# A minibinder on the surface of endoribonuclease YbeY

The binder covered a surface of endoribonuclease YbeY formed by a helix near the C terminus, the loop leading into it, and neighbouring stretches from the N-terminal part of the chain. All conclusions about binding here come from computed structures and outcomes, and none from measurement.

Target sequence: MSKAKLELTVQQSESWPGLPTKRDIRRWILASLLEDANVTVRLIDEDEGRELNRYFRDRNKATNVLTFPYGETTPLSADIALCIPVIRGEAKKQNKTFHDHFAHLCVHATLHFQDFSHEEDAEREIMEGMEIDILEKMGIPNPYEQDFESNPT

Starting binder, 92 residues: QIEVIKDKRIRKILKRLKVEKISDNSLSVEALLNIKGKEHEVSFKVSIKKDGDRKEIRIKPDGVLAKLFAVWFLMDQLGDKLQLARVVFEKQ

Predicted structure:
């Protein structure tokens, strides 16, 4: 009744074992939305990820997530491309479950397409704080596991 | 009404907070943030009005960093109420 309204489409051209459900993805995106949105999540392989990153970010390697906002008016429209092999590799390297890492990237991408910049250090710090708070409410551990402060005693 | 800030990460960066009531349903917020050794002044205005059965929260931030902090600050102060409201960002 009073939550942001989300129209979600999930696309994939191949089958991947152990993917989060559409319901999971919807939950993570909704937790991060402040405005109504139409979102397409596309699950991609490394080749497509490299191609998209090359064309749109001028980089010759696959990356975990790319966001493509379209327009600035409500309802927001955005595409989120998630590169499954890269995300799996990162989760393993960072000692995270695939599920938790996927959730974090959904929250991150959703904040990003709402025009929450993180190019500057100060912006990044605040955005990470918001991500931690959103994920914590859903029972997902702090993805940044860094403790920059000394132990309070 | 402003409550004690609950988020320890916000408390750590927040050096000064000034909240002024503009009207019965609006506030002006000014904050001094210390992030990684650099000070940042941010300001934003918040107003609440009824929009049928919902509340509309309007935020007028003074720049990108102010927009980010306003949302994080309001998440701390309002919790789930922020997501139950219709949030609108006003341009400068």
């Amino acid at each position: 009744m009073s939550k942001a309204k989300l129209e979600l489409t999930v696309q994939q051209s191949e089958s991947w074992p152990g993917l989060p459900t559409k319901r999971d993805i919807r939950r993570w995106i909704l937790a991060s939305l402040l405005e109504d949105a139409n979102v397409t999540v596309r699950l991609i392989d490394e080749d497509e990820g490299r191609e998209l990153n090359r064309y749109f970010r001028d980089r010759n390697k696959a990356t975990n997530v790319l966001t493509f906002p379209y327009g600035e008016t409500t309802p927001l429209s955005a595409d989120i491309a998630l590169c499954i092999p890269v995300i799996r590799g990162e989760a393993k390297k960072q000692n995270k479950t695939f599920h938790d890492h996927f959730a974090h990237l959904c929250v991150h991408a959703t904040l990003h397409f709402q025009d929450f910049s993180h190019e500057e250090d100060a912006e990044r710090e605040i955005m990470e704080g918001m991500e931690i708070d959103i994920l914590e409410k859903m029972g997902i551990p702090n993805p940044y596991e860094q403790d920059f402060e000394s132990n309070p005693t | 009404q402003i409550e004690v800030i609950k988020d320890k990460r916000i408390r750590k960066i927040l050096k000064r907070l000034k909240v002024e009531k503009i009207s019965d349903n609006s506030l002006s917020v000014e904050a001094l943030l210390n992030i990684k050794g650099k000070e940042h002044e941010v300001s934003f205005k918040v107003s609440i009005k009824k929009d049928g059965d919902r509340k509309e929260i309007r935020i007028k931030p003074d720049g990108v960093l102010a927009k980010l902090f306003a949302v994080w600050f309001l998440m701390d102060q309002l919790g789930d109420k922020l997501q139950l409201a219709r949030v609108v960002f006003e341009k400068q």

The binder's second helix lay across target F116, I126 and M130, with nearby strands reaching target A122 on one side and L34 on the other. Each step made one or two replacements in the parent, meaning the best design up to that point.

## The target's N terminus

The first step, K55F in the binder's fourth strand, came out ahead in the prediction. The lysine had made no lasting contact, whereas the phenylalanine rested against target M1. Binder L84 also met M1, binder R86 reached target E35, and binder Q83 formed a main-chain hydrogen bond with target A4. An aromatic ring suits a methionine, and it may have helped settle this end of the target. F55 was carried forward.

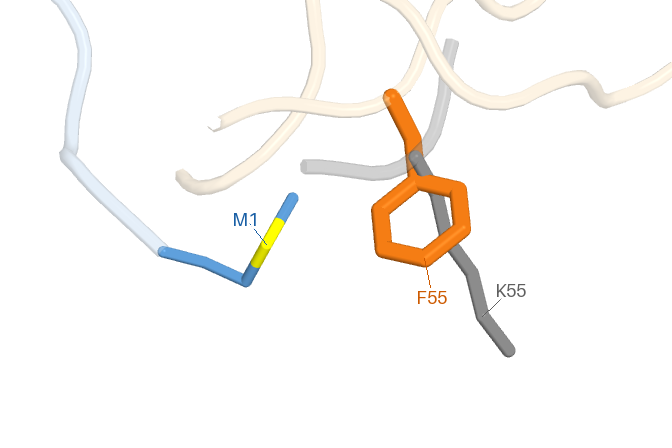
K55F beside target M1, with the old side chain in gray, the new one in orange and the target in blue. These views use one predicted model apiece and draw its polar contacts as dashes; the description keeps to bonds found in a majority of the models.

## The face of the target helix

K36R with L65Y scored far below the parent. Binder K36, in a loop, had only grazed target D121 and E125, while L65 in the second helix had fitted against target A122, E123 and I126. The variant could not be placed reliably, so its contacts are unknown. Crowding by the larger tyrosine is plausible, but the two replacements were not separated.

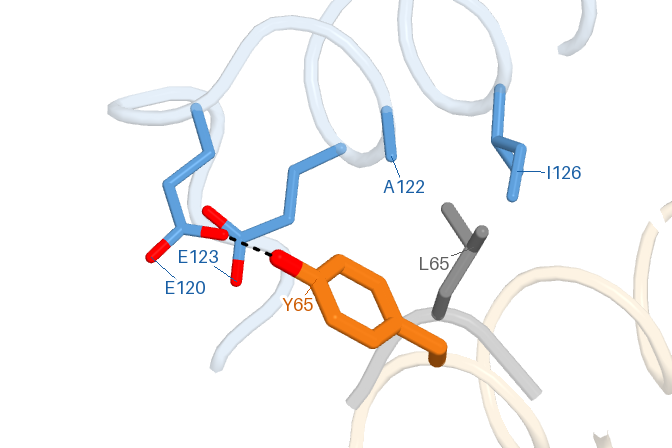
L65Y with target E120, A122, E123 and I126.

For L68D, the predicted effect was strongly negative. This second-helix leucine had sat in the middle of the interface, against target F116, E123 and I126, and the aspartate variant had no well-defined binding position. A short, charged side chain would probably be costly to bury between hydrophobic groups and next to a glutamate.

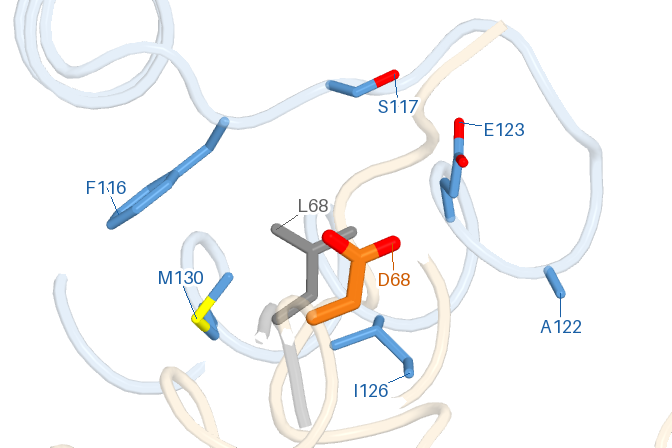
L68D, laid onto the parent's pose, among target F116, S117, E123, I126 and M130.

Combining I35K and W72Y was predicted to be very harmful. Binder I35, on the second strand, had covered target A122, E125 and I126. W72, on the second helix, had spanned target I126, G129 and M130 and hydrogen-bonded to target D133. No dependable arrangement emerged for the variant. Lysine put a charge into a packing site, and tyrosine may have been too small to cover the space over the glycine; either could explain the loss.

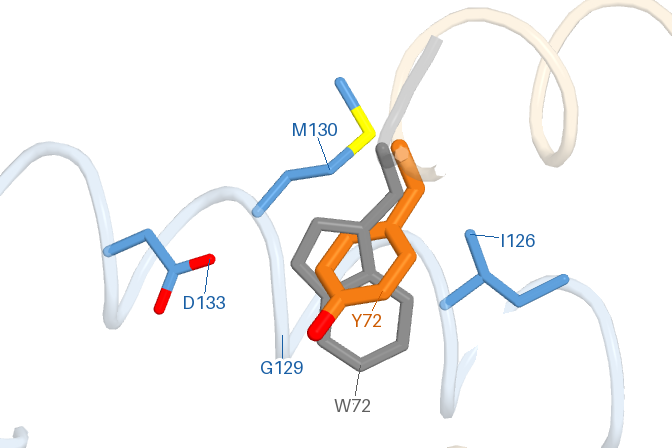
W72Y against target I126, G129, M130 and D133.

## The flanking strands

With H40R and F55I, the modelled interaction got weaker. On the binder's third strand, arginine traded the histidine's packing against target A122 for a salt bridge to target E120. Isoleucine hardly reached target M1, and the contacts of binder F69, Q83 and R86 with target I126, A4 and E35, respectively, disappeared. The new charge pair apparently did not make up for these losses, though neither replacement can be blamed alone.

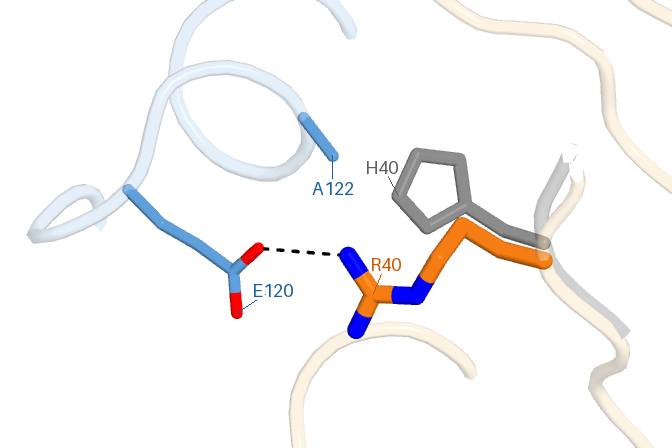
H40R near target E120 and A122.

V87H, in the fifth strand, came out behind the parent. Valine had both packed against target L34 and shared a main-chain hydrogen bond with it. Histidine still touched that leucine and bonded to its backbone, but binder Q83 lost target A4 and binder R86 lost its packing on target E35. A β-branched valine may simply hold this strand in better shape.

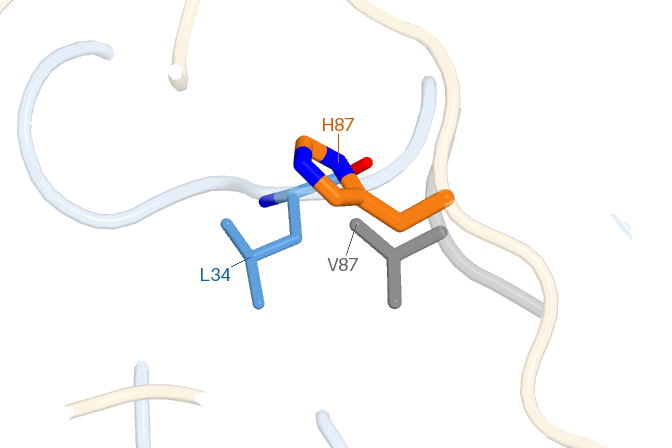
V87H beside target L34.

## The loop leading into the target helix

D7E together with L68W had a large negative predicted effect. Binder D7, in a loop, had lain near the like charge of target D133, and glutamate kept that charge. Tryptophan brought a much larger group to the leucine's place between target F116, E123 and I126. The complex was too uncertain to read, so overfilling of that site remains an inference.

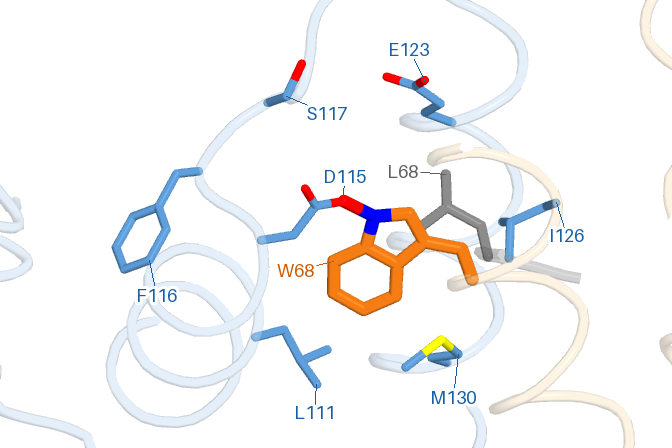
L68W surrounded by target residues including D115, F116, S117, E123 and I126.

V64Q with L68Q scored above the parent. At binder position 64, also in the second helix, packing against target E123 gave way to a hydrogen bond with the backbone of target D115. Q68 lay against target F116, S117 and I126 and bonded to the target backbone at S117 and E123. Binder K67 gained a bond to the D115 backbone too, although binder K67 and F89 came off target F116, and Q83 lost its bond to target A4.

Glutamine is neutral and close to leucine in bulk, so at position 68 it could plausibly fill the site and satisfy backbone groups in a way that aspartate and tryptophan could not. The gain belongs to the pair, and both glutamines joined F55 in the new parent.

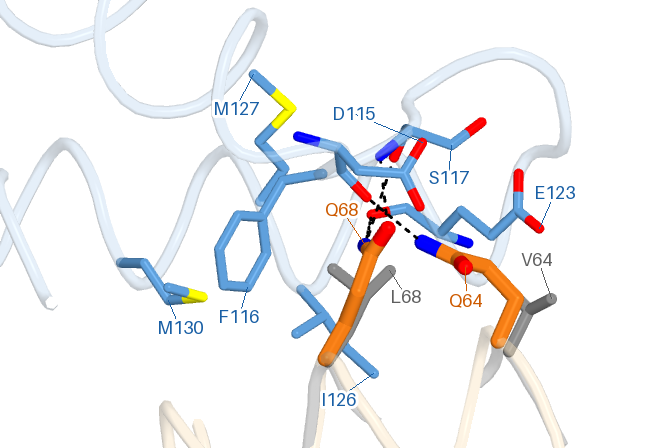
V64Q and L68Q with target D115, F116, S117, E123 and I126.

## Around the central patch

L65H plus Q83N was predicted to be harmful. Histidine kept the leucine's contacts with target A122 and E123 but missed I126, which binder Q68 also left. In the third helix, Q83 had bonded to the backbone of target A31, while the shorter asparagine merely brushed target S2, K3 and A4. Binder Q64 and K67 both lost their bonds to the target D115 backbone. New contacts, including a bond from Q64 to target E120, seemingly did not compensate.

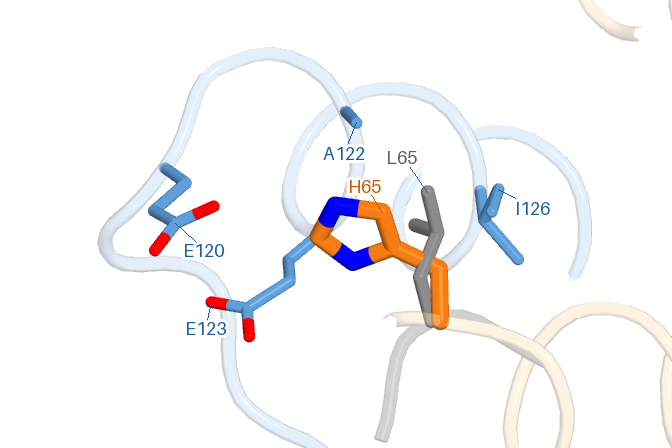
L65H facing target E120, A122, E123 and I126.

R9K and Q83Y left the prediction about level, and the parent stayed. In the binder's first helix, lysine preserved the arginine's packing on target I132 and salt bridge to D133, added contact with G129, and gave up the bridge to E136. Tyrosine leaned on target A31 in place of hydrogen-bonding to it. These exchanges may each have been minor, or they may have cancelled.

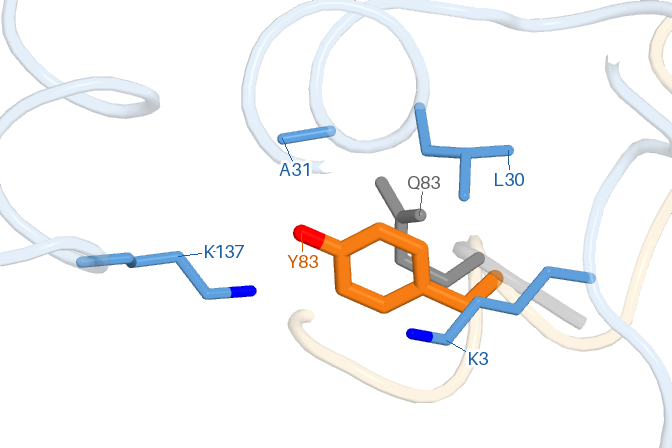
Q83Y near target K3, L30, A31 and K137.

The step combining D7Y and V71D fell far behind in the prediction. Binder V71, on the second helix, had nestled among target L34, F116 and M130, and the variant gave no trustworthy placement. Tyrosine removed the like charge near target D133, so the carboxylate in a hydrophobic patch seems the likelier cause, although it was not tested alone.

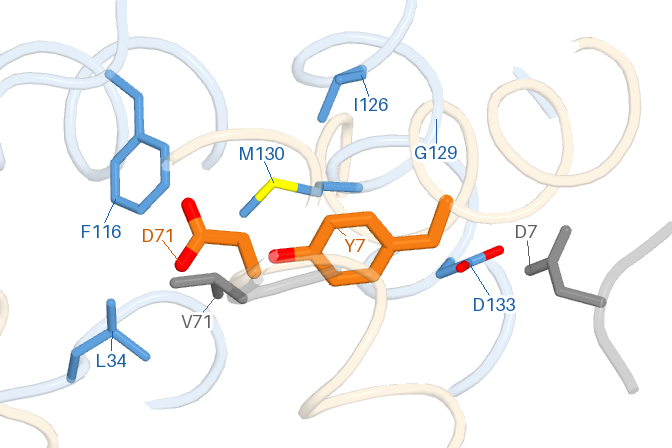
V71D and D7Y, laid onto the parent's pose, with target L34, F116, M130 and D133.

R54H with V71A was predicted to be harmless, but brought no gain and was not kept. Histidine, on the fourth strand, lost the arginine's contact with target S2 and its salt bridge to target D36. Alanine still met target L34 and F116 but fell short of M130. Among other shifts, binder K67 regained target F116 and binder F69 left target I126. Position 71 appeared to tolerate a smaller side chain that stayed nonpolar.

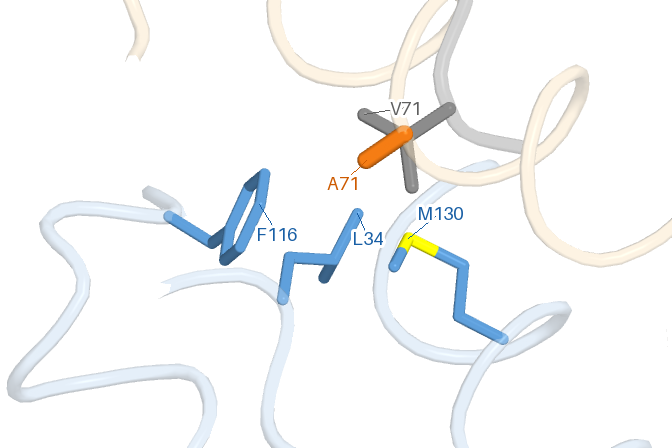
V71A among target L34, F116 and M130.

I13V, in the first helix, made essentially no difference to the modelled interaction, and the parent was retained. Isoleucine had only skimmed target E125 and I126, and valine skimmed E125 alone, so there was probably little to lose.

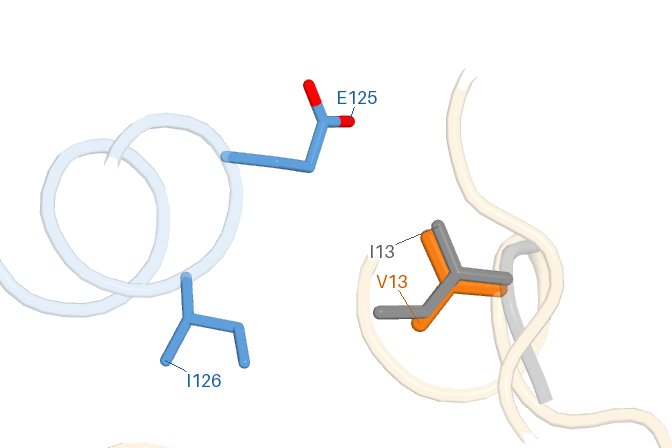
I13V near target E125 and I126.

## The backbone at target D115

Q64M scored below the parent. Methionine packed against target S117 and E123, and binder K67 returned to target F116, but the glutamine's hydrogen bond to the target D115 backbone was gone. The two side chains are similar in length, which suggests that the amide was worth more here than extra packing.

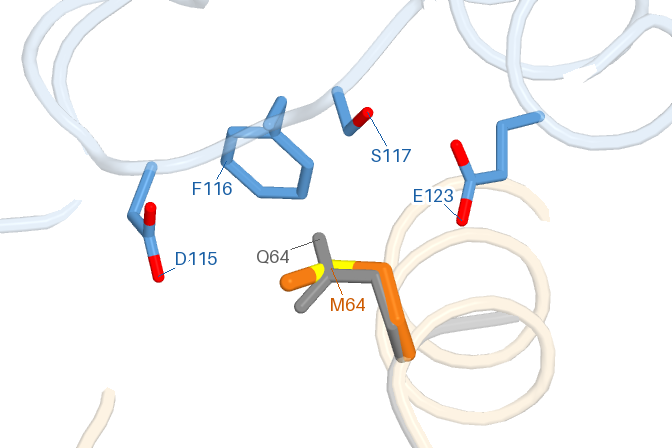
Q64M with target D115, F116, S117 and E123.

Q64N made the modelled interaction much weaker. The variant could not be positioned with any certainty. Asparagine has the same amide on a chain one carbon shorter, so it may have failed to reach the target D115 backbone while also lacking the nonpolar packing that valine or methionine offered. The contacts do not establish why the loss was so large.

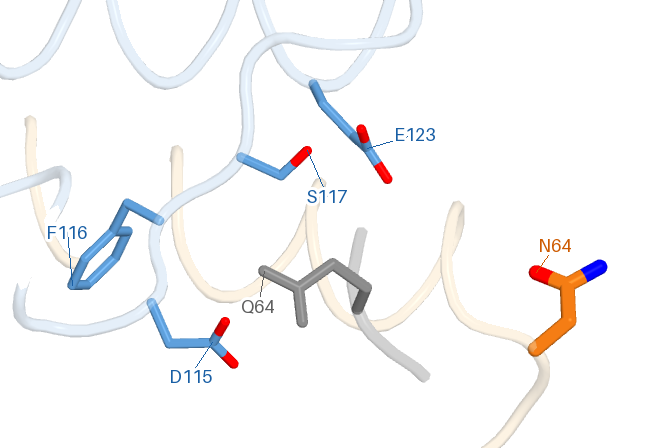
Q64N, laid onto the parent's pose, with target D115, F116, S117 and E123.

## The whole interface

The best design carried K55F, V64Q and L68Q. It scored far above the starting binder, and its interface was predicted with confidence.

Final sequence: QIEVIKDKRIRKILKRLKVEKISDNSLSVEALLNIKGKEHEVSFKVSIKKDGDRFEIRIKPDGQLAKQFAVWFLMDQLGDKLQLARVVFEKQ

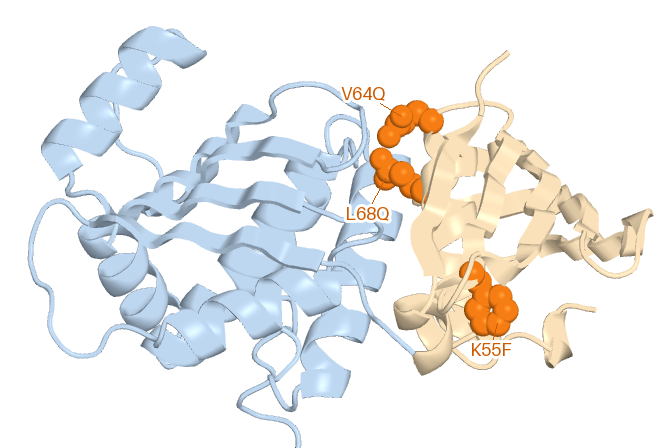
The final complex, with the target in pale blue, the binder in pale orange and the side chains that differ from the start as orange spheres.

The predictions favor a binder helix that covers target L34, F116, I126 and M130 with hydrophobic side chains, here L65, F69, V71, W72 and M75, supported by I35 on a neighbouring strand. Facing the target loop from D115 to S117, they favor neutral hydrogen-bonding groups long enough to reach the backbone, as in binder Q64 and Q68, with K67 pairing with target D115. At the edges they favor phenylalanine at binder position 55, toward the target's N terminus, and valine at 87 against target L34. Salt bridges ring this core, though those to target D36 and E136 were lost in paired replacements without a net predicted cost.

The predictions argue against aspartate at binder position 68, against shortening Q64 to asparagine or exchanging it for methionine, and against histidine at 87. Less certainly, because the replacements came in pairs, they also discourage charge at 35 or 71, bulky rings at 65 or 68, and a smaller ring at 72.